Target, uracil phosphoribosyltransferase from Mycoplasmopsis agalactiae: MLKVLDHPLIKIKLTNMRNRESGHSVFRQNLNEIGSLMVYEILRDYQTKRKEIITSINKKYLGYEFDKDVVFVPILRAGLGMIDGLLKLIPEAKVGHIGMSRDETTFKPTEYFYKIPEVPKDSYIFVVDPMLATGNSAVDAITRLRKDGFNNISLVCLVGVKEGVDNVEKHFGHDINIYLAALDECLNKDKYIEPGLGDAGDRIFGTK

Starting design, a 63-residue minibinder: EEEELQRTFEDLFDLAYAAYQAGDRAAYDRIMAIAEELIDAIEYIHRNDGDLRTYLEWRRRNR

Predicted complex (target, then binder):
């Protein structure tokens, strides 16, 4: 299922990121803040377990704590830029890493990095990438995780387009939740999202 | 060599994350920049069946 996080504050912060006049520092700060806002929404239906505590006035209270593990899995390299914002609200979360590429001749996916923490296979896995463009990287990463037996996978992207969403849904049906901060119009001829953010990797890491 | 570089990335990420939790954003940024460059090397080595020396030579030519 696709969920676009249509919140005014997210829209304002995305505008700051889209603005070509925004420097590297403003871009990263707003990315970090949006990441935290997205965590709040993507865990809306998270199933907590109950925990008995003693309050500061010495009263018993039946509260809440994390149950199943939460694992963020950035798609390397650009997904790394989202991690600090996500972890700010859930320092208990674990982090994996997936690096996928495609042979330019055969178009077969290959992994150059795959490390997932030792967690139960029904843990909440959030695959993270700032851009959902063609969707190929997302499909490759999710396929690899499913091959490893993980069965509770969601995709979290900052900006996506219908082409990328359709590609993920074509491969996985409704078994994968797709969370976007914004759904943009299309891909251009160079496969960048329009109106987009530009090259998210370059803007996140300041390489241009 | 590729496996050793992957392990080094994991160590750098853990160190960056520890810096983040301690509130040292400058250290986090510096370590993550190194980790990002290491990922570029790992991807290059994987795609080209190379090593760190060939990556550094390639990077020198393309900078």

The target site combines nonpolar and aromatic side chains (Leu76, Leu80, Ile83, Leu87, Val95, His97, Tyr112, Phe113, Phe205) with charged ones (Arg28, Arg77, Asp84, Lys115). Binder helix 1 runs from the target strands toward target Leu87, while helix 2 passes target Asp84, Arg77 and Tyr112. Nothing here is measured in a lab: all structures and outcomes are computed. Each trial modifies, and is compared with, the best design so far, called the parent.

## Trial 1: F9L

F9L, in helix 1, is expected to enhance affinity. Phe9 lies against target Leu80, His97 and Phe113, whereas Leu9 meets only Phe113. Binder Phe13 now also reaches Phe113, so the smaller leucine may let its neighbour settle more favorably. F9L is carried forward.

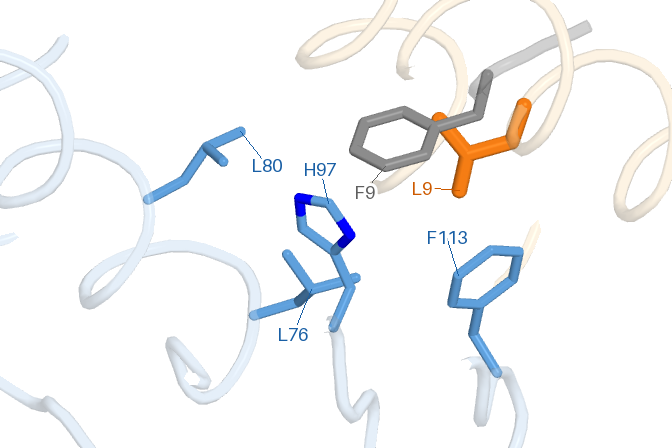
F9L near target Leu76, Leu80, His97 and Phe113, with the old side chain gray, the new one orange and target residues blue. These views use one predicted model apiece and draw its polar contacts as dashes; the text goes by what most predictions agree on, which may be fewer bonds.

## Trial 2: Y17V

With Y17V in helix 1, predicted affinity is lower. Tyr17 rests against target Leu87, Val95 and His97 and hydrogen-bonds to the histidine. Valine, probably too short to reach this patch, makes no lasting contact. The parent stands.

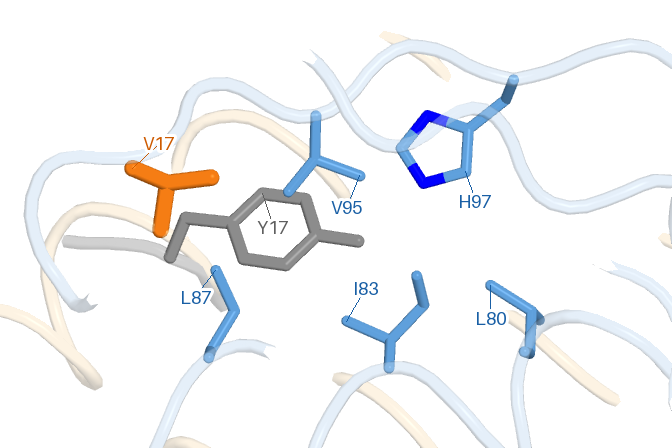
Y17V with target Ile83, Leu87, Val95 and His97.

## Trial 3: E10M and Y28N

Combining E10M in helix 1 with Y28N in helix 2 makes the design far less likely to bind, by the model. Met10 still touches target Phe113 and Lys115 but cannot form the glutamate's salt bridge to the lysine. Residue 28 only grazes target Asp84 in either form, and binder Tyr17 loses its hold on target Leu87 and Val95. The substitutions' effects cannot be separated, and neither is kept.

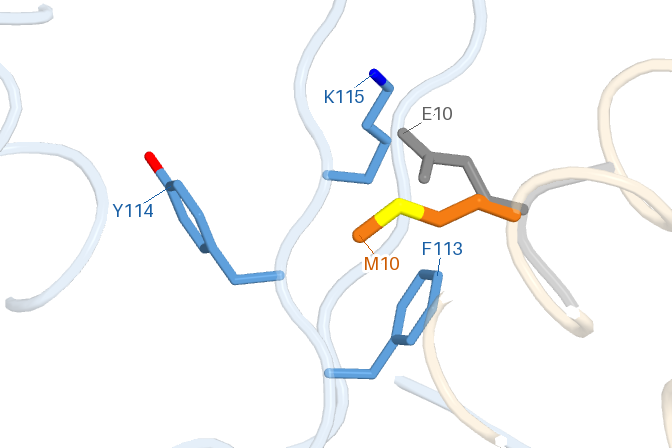
E10M beside target Phe113, Tyr114 and Lys115.

## Trial 4: F13S, R25Y and E36M

A variant with F13S in helix 1 and R25Y and E36M in helix 2 underperforms severely in silico. In the parent, Phe13 contacts target Leu80, His97 and Phe113, Arg25 pairs with target Asp84, and Glu36 touches target Phe205. The variant cannot be placed reliably, so its contacts are unknown. Loss of the Phe13 ring is a plausible but unisolated cause. All three are discarded.

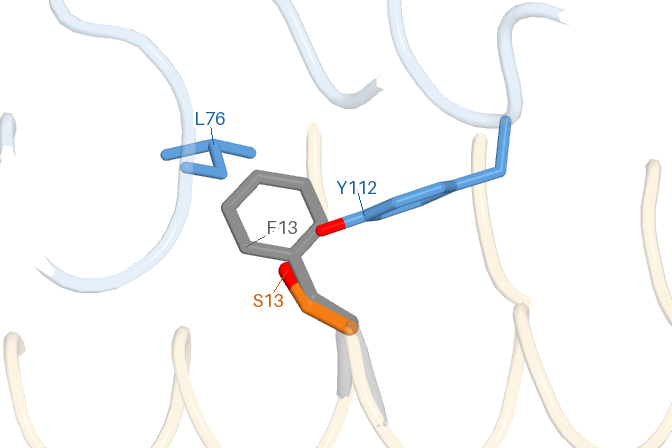
F13S with target Leu76 and Tyr112, the old binder superimposed on the new pose.

## Trial 5: F13P and Y20L

Together, the helix 1 substitutions F13P and Y20L are expected to reduce affinity. Of the phenylalanine's target partners, Pro13 retains only His97, and proline may also strain the helix because it lacks a backbone amide hydrogen. Leu20 touches target Asp84, giving up the tyrosine's contact with target Leu87 and hydrogen bond to the Lys88 backbone. Either change could be responsible, and the parent is retained.

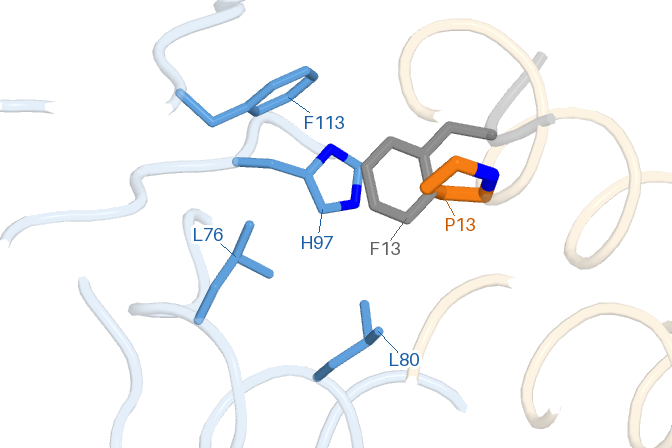
F13P among target Leu76, Leu80, His97 and Phe113.

## Trial 6: D40I

D40I, in helix 2, gives slightly lower predicted affinity. Both side chains lie against target Arg77, but only aspartate forms a salt bridge, suggesting that the charge pair makes a modest contribution. Asp40 stays.

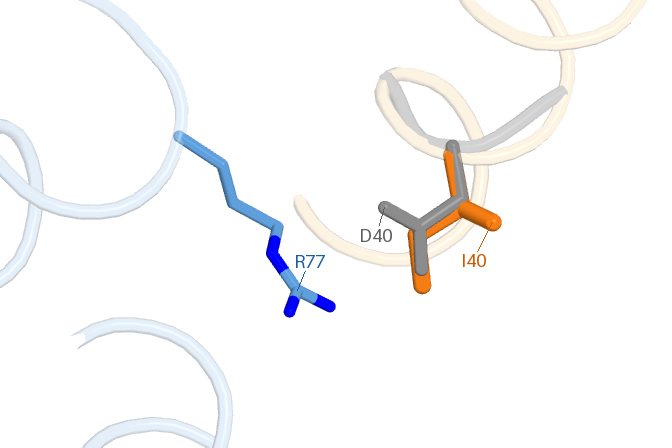
D40I next to target Arg77.

## Trial 7: E10S, Y20H and I39V

With E10S and Y20H in helix 1 and I39V in helix 2, the design outperforms the parent in silico. Ser10 replaces the salt bridge to target Lys115 with side-chain and backbone hydrogen bonds, so a charge appears dispensable here. His20 keeps target Leu87, adds Pro91, and hydrogen-bonds to the target backbone at Pro91 instead of Lys88. The shorter Val39 holds target Leu76 and Arg77 but loses Tyr112. No single substitution can be credited, and all three are carried forward.

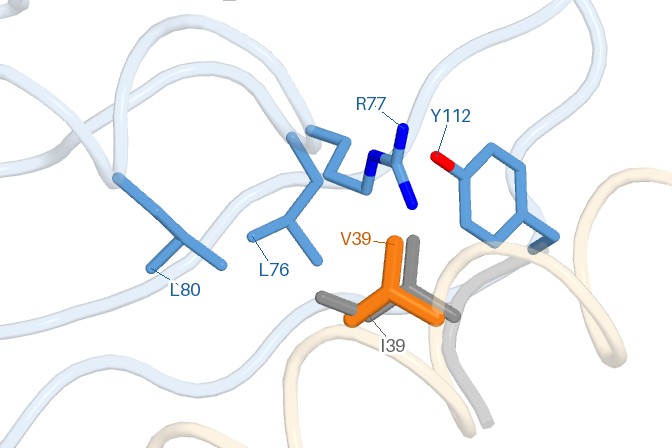
I39V with target Leu76, Arg77, Leu80 and Tyr112.

## Trial 8: H20M

H20M leaves the design slightly less likely to bind, by the model. Methionine preserves this helix 1 contact with target Leu87 but loses the packing and backbone hydrogen bond at target Pro91. A polar ring may better suit a spot where nonpolar surface adjoins exposed backbone. His20 remains.

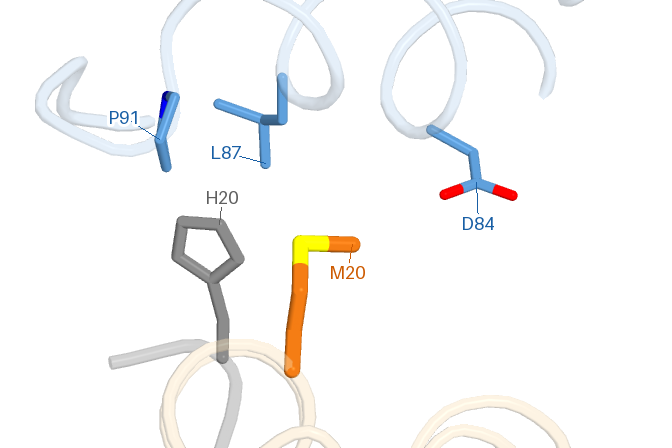
H20M near target Asp84, Leu87 and Pro91.

## Trial 9: V39I and R47V

After V39I and R47V, both in helix 2, predicted affinity is essentially unchanged. Ile39 regains target Tyr112 alongside Leu76 and Arg77, while residue 47 only skims target Ser101 and Glu104 before and after. Unless the effects cancel, position 39 accepts either branched side chain. The parent is kept.

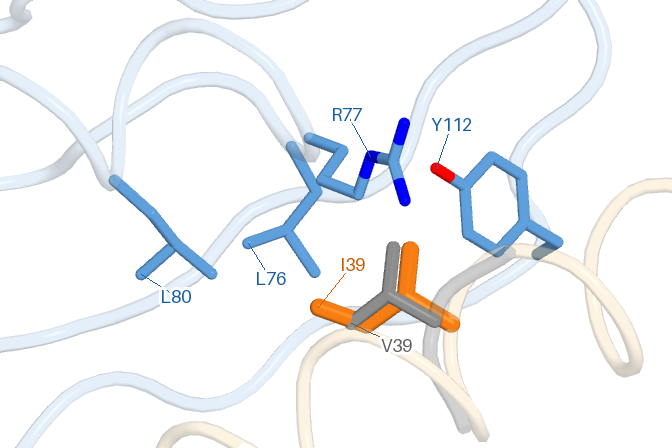
V39I with target Leu76, Arg77, Leu80 and Tyr112.

## Trial 10: E36I and R47V

The helix 2 pair E36I and R47V is expected to enhance affinity slightly. Ile36 gives up a salt bridge to target Arg28, keeps Phe205 and adds packing against Arg77. Val47 stays at the fringe, near target Ser101. Isoleucine may suit the phenyl ring and the arginine's aliphatic stem, although E36I is not tested alone. Both substitutions enter the parent.

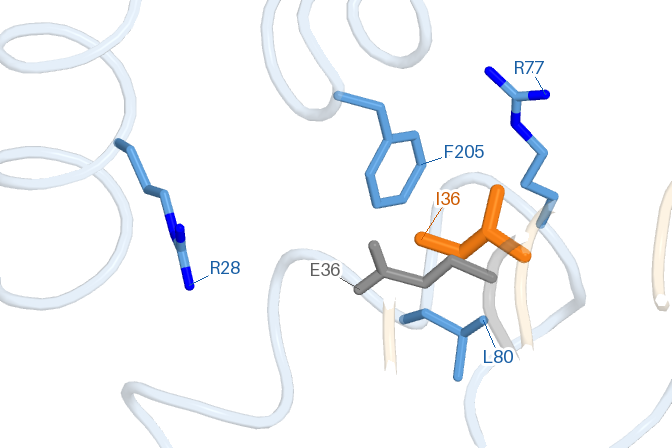
E36I among target Arg28, Arg77, Leu80 and Phe205.

## Trial 11: F13S and E43M

When F13S in helix 1 accompanies E43M in helix 2, predicted affinity is much lower. Ser13 hydrogen-bonds to target His97 but loses the ring's packing against Leu80, His97 and Phe113. Met43 keeps target Tyr112 and forfeits the hydrogen bond to Ser101. Every variant lacking Phe13 so far fares worse, which suggests that the ring matters, though each carries other changes. Neither substitution is adopted.

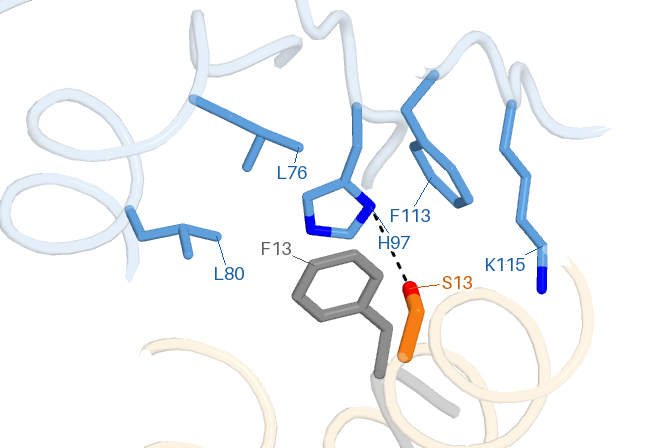
F13S with target Leu80, His97, Phe113 and Lys115.

## Trial 12: Y17E

Y17E underperforms in silico. In this parent, Tyr17 extends from helix 1 to target Ile83, Leu87, Val95 and His97, hydrogen-bonding to the last. Glutamate finds no stable partner. As with valine, the likely cost is the loss of a large ring over a mostly nonpolar patch. Tyr17 is retained.

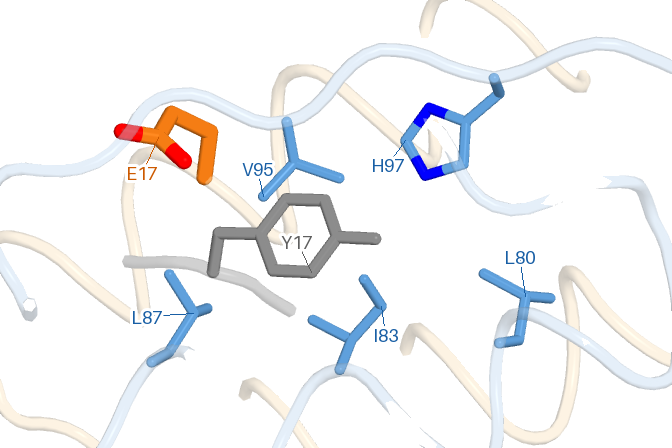
Y17E near target Ile83, Leu87, Val95 and His97.

## Trial 13: Y28H

Y28H, in helix 2, performs on a par with the parent in silico. Tyr28 leans on target Asp84, whereas histidine scarcely reaches it, so this contact seems to contribute little. The substitution is not carried forward.

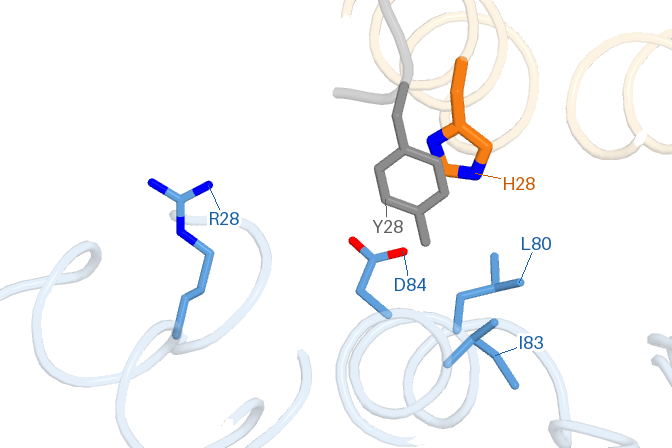
Y28H with target Arg28, Leu80, Ile83 and Asp84.

## Trial 14: R25Y, D40Q and H46Y

With R25Y, D40Q and H46Y along helix 2, the design is about as likely to bind, by the model. Tyr25 loses the salt bridge to target Asp84, but touches target Lys88 and removes a positive charge near it and Arg28. Gln40 exchanges the salt bridge to target Arg77 for a hydrogen bond. Tyr46 keeps target Tyr112 but loses the histidine's hydrogen bonds to Thr110 and the Glu111 backbone. Gains and losses may offset one another, and the parent stands.

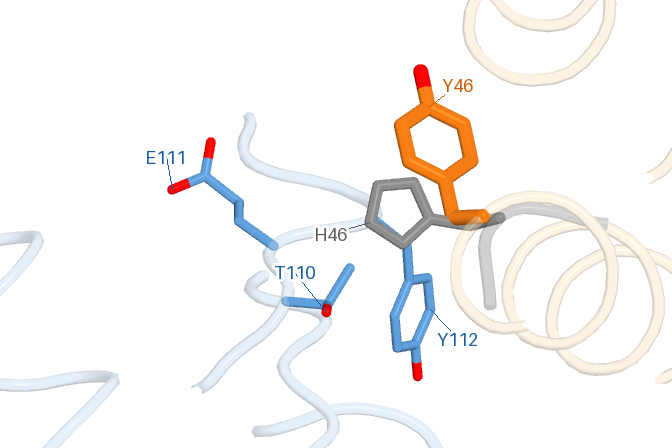
H46Y beside target Thr110, Glu111 and Tyr112.

## Trial 15: Q6L, H20R and D29R

Q6L and H20R in helix 1, with D29R in helix 2, are expected to reduce affinity. Leu6 keeps target Phe113 but cannot hydrogen-bond to the Tyr112 backbone. His20, which in this parent hydrogen-bonds to target Asp84, gives way to an arginine that forms a salt bridge there, while binder Arg25 loses its own. Arg29 loses the aspartate's pairing with target Arg28 and may be repelled by it. The cost cannot be assigned to one substitution, and none is kept.

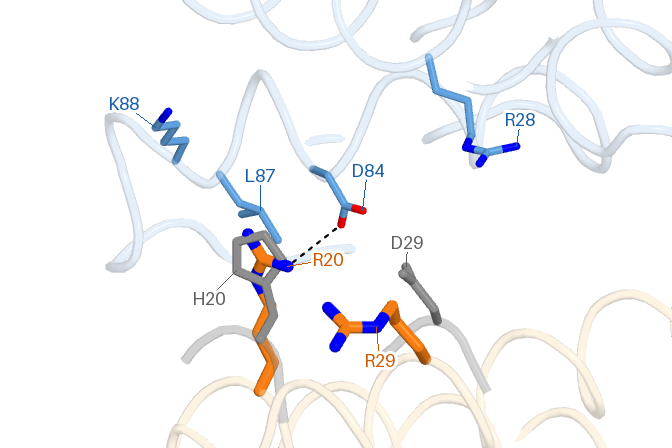
H20R and D29R with target Arg28, Asp84, Leu87 and Lys88.

## What the predictions favor

The best design is that of trial 10, which carries F9L, E10S, Y20H, E36I, I39V and R47V. It far outperforms the starting design in silico, and its interface is predicted with confidence.

Final sequence: EEEELQRTLSDLFDLAYAAHQAGDRAAYDRIMAIAIELVDAIEYIHVNDGDLRTYLEWRRRNR

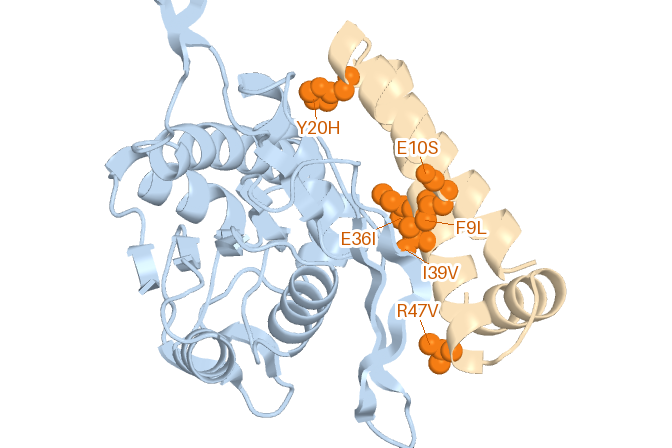
The final complex, with the target pale blue, the binder pale orange and side chains that differ from the start as orange spheres.

The predictions favor an interface carried by two aromatic residues on helix 1: Phe13 against target Leu80, His97 and Phe113, and Tyr17 across target Ile83, Leu87, Val95 and His97. The evidence is most direct for Tyr17, which is substituted alone. Around them, leucine is preferred to phenylalanine at binder position 9, and histidine narrowly to methionine at 20. Combined substitutions suggest keeping hydrogen-bonding side chains at 6 and 10, facing the target's Tyr112 backbone and Lys115.

On helix 2, the favored design places branched nonpolar residues at 36 and 39, against target Phe205 and Leu76. Aspartate at 40, opposite target Arg77, gives a small predicted benefit, and an acidic residue at 29, opposite target Arg28, may also help. Binder positions 25, 28, 46 and 47 appear to tolerate some change. The predictions argue chiefly against replacing the rings at 13 and 17 with small, acidic or helix-breaking residues and, more tentatively, against removing polar partners at the rim or setting a positive charge opposite target Arg28.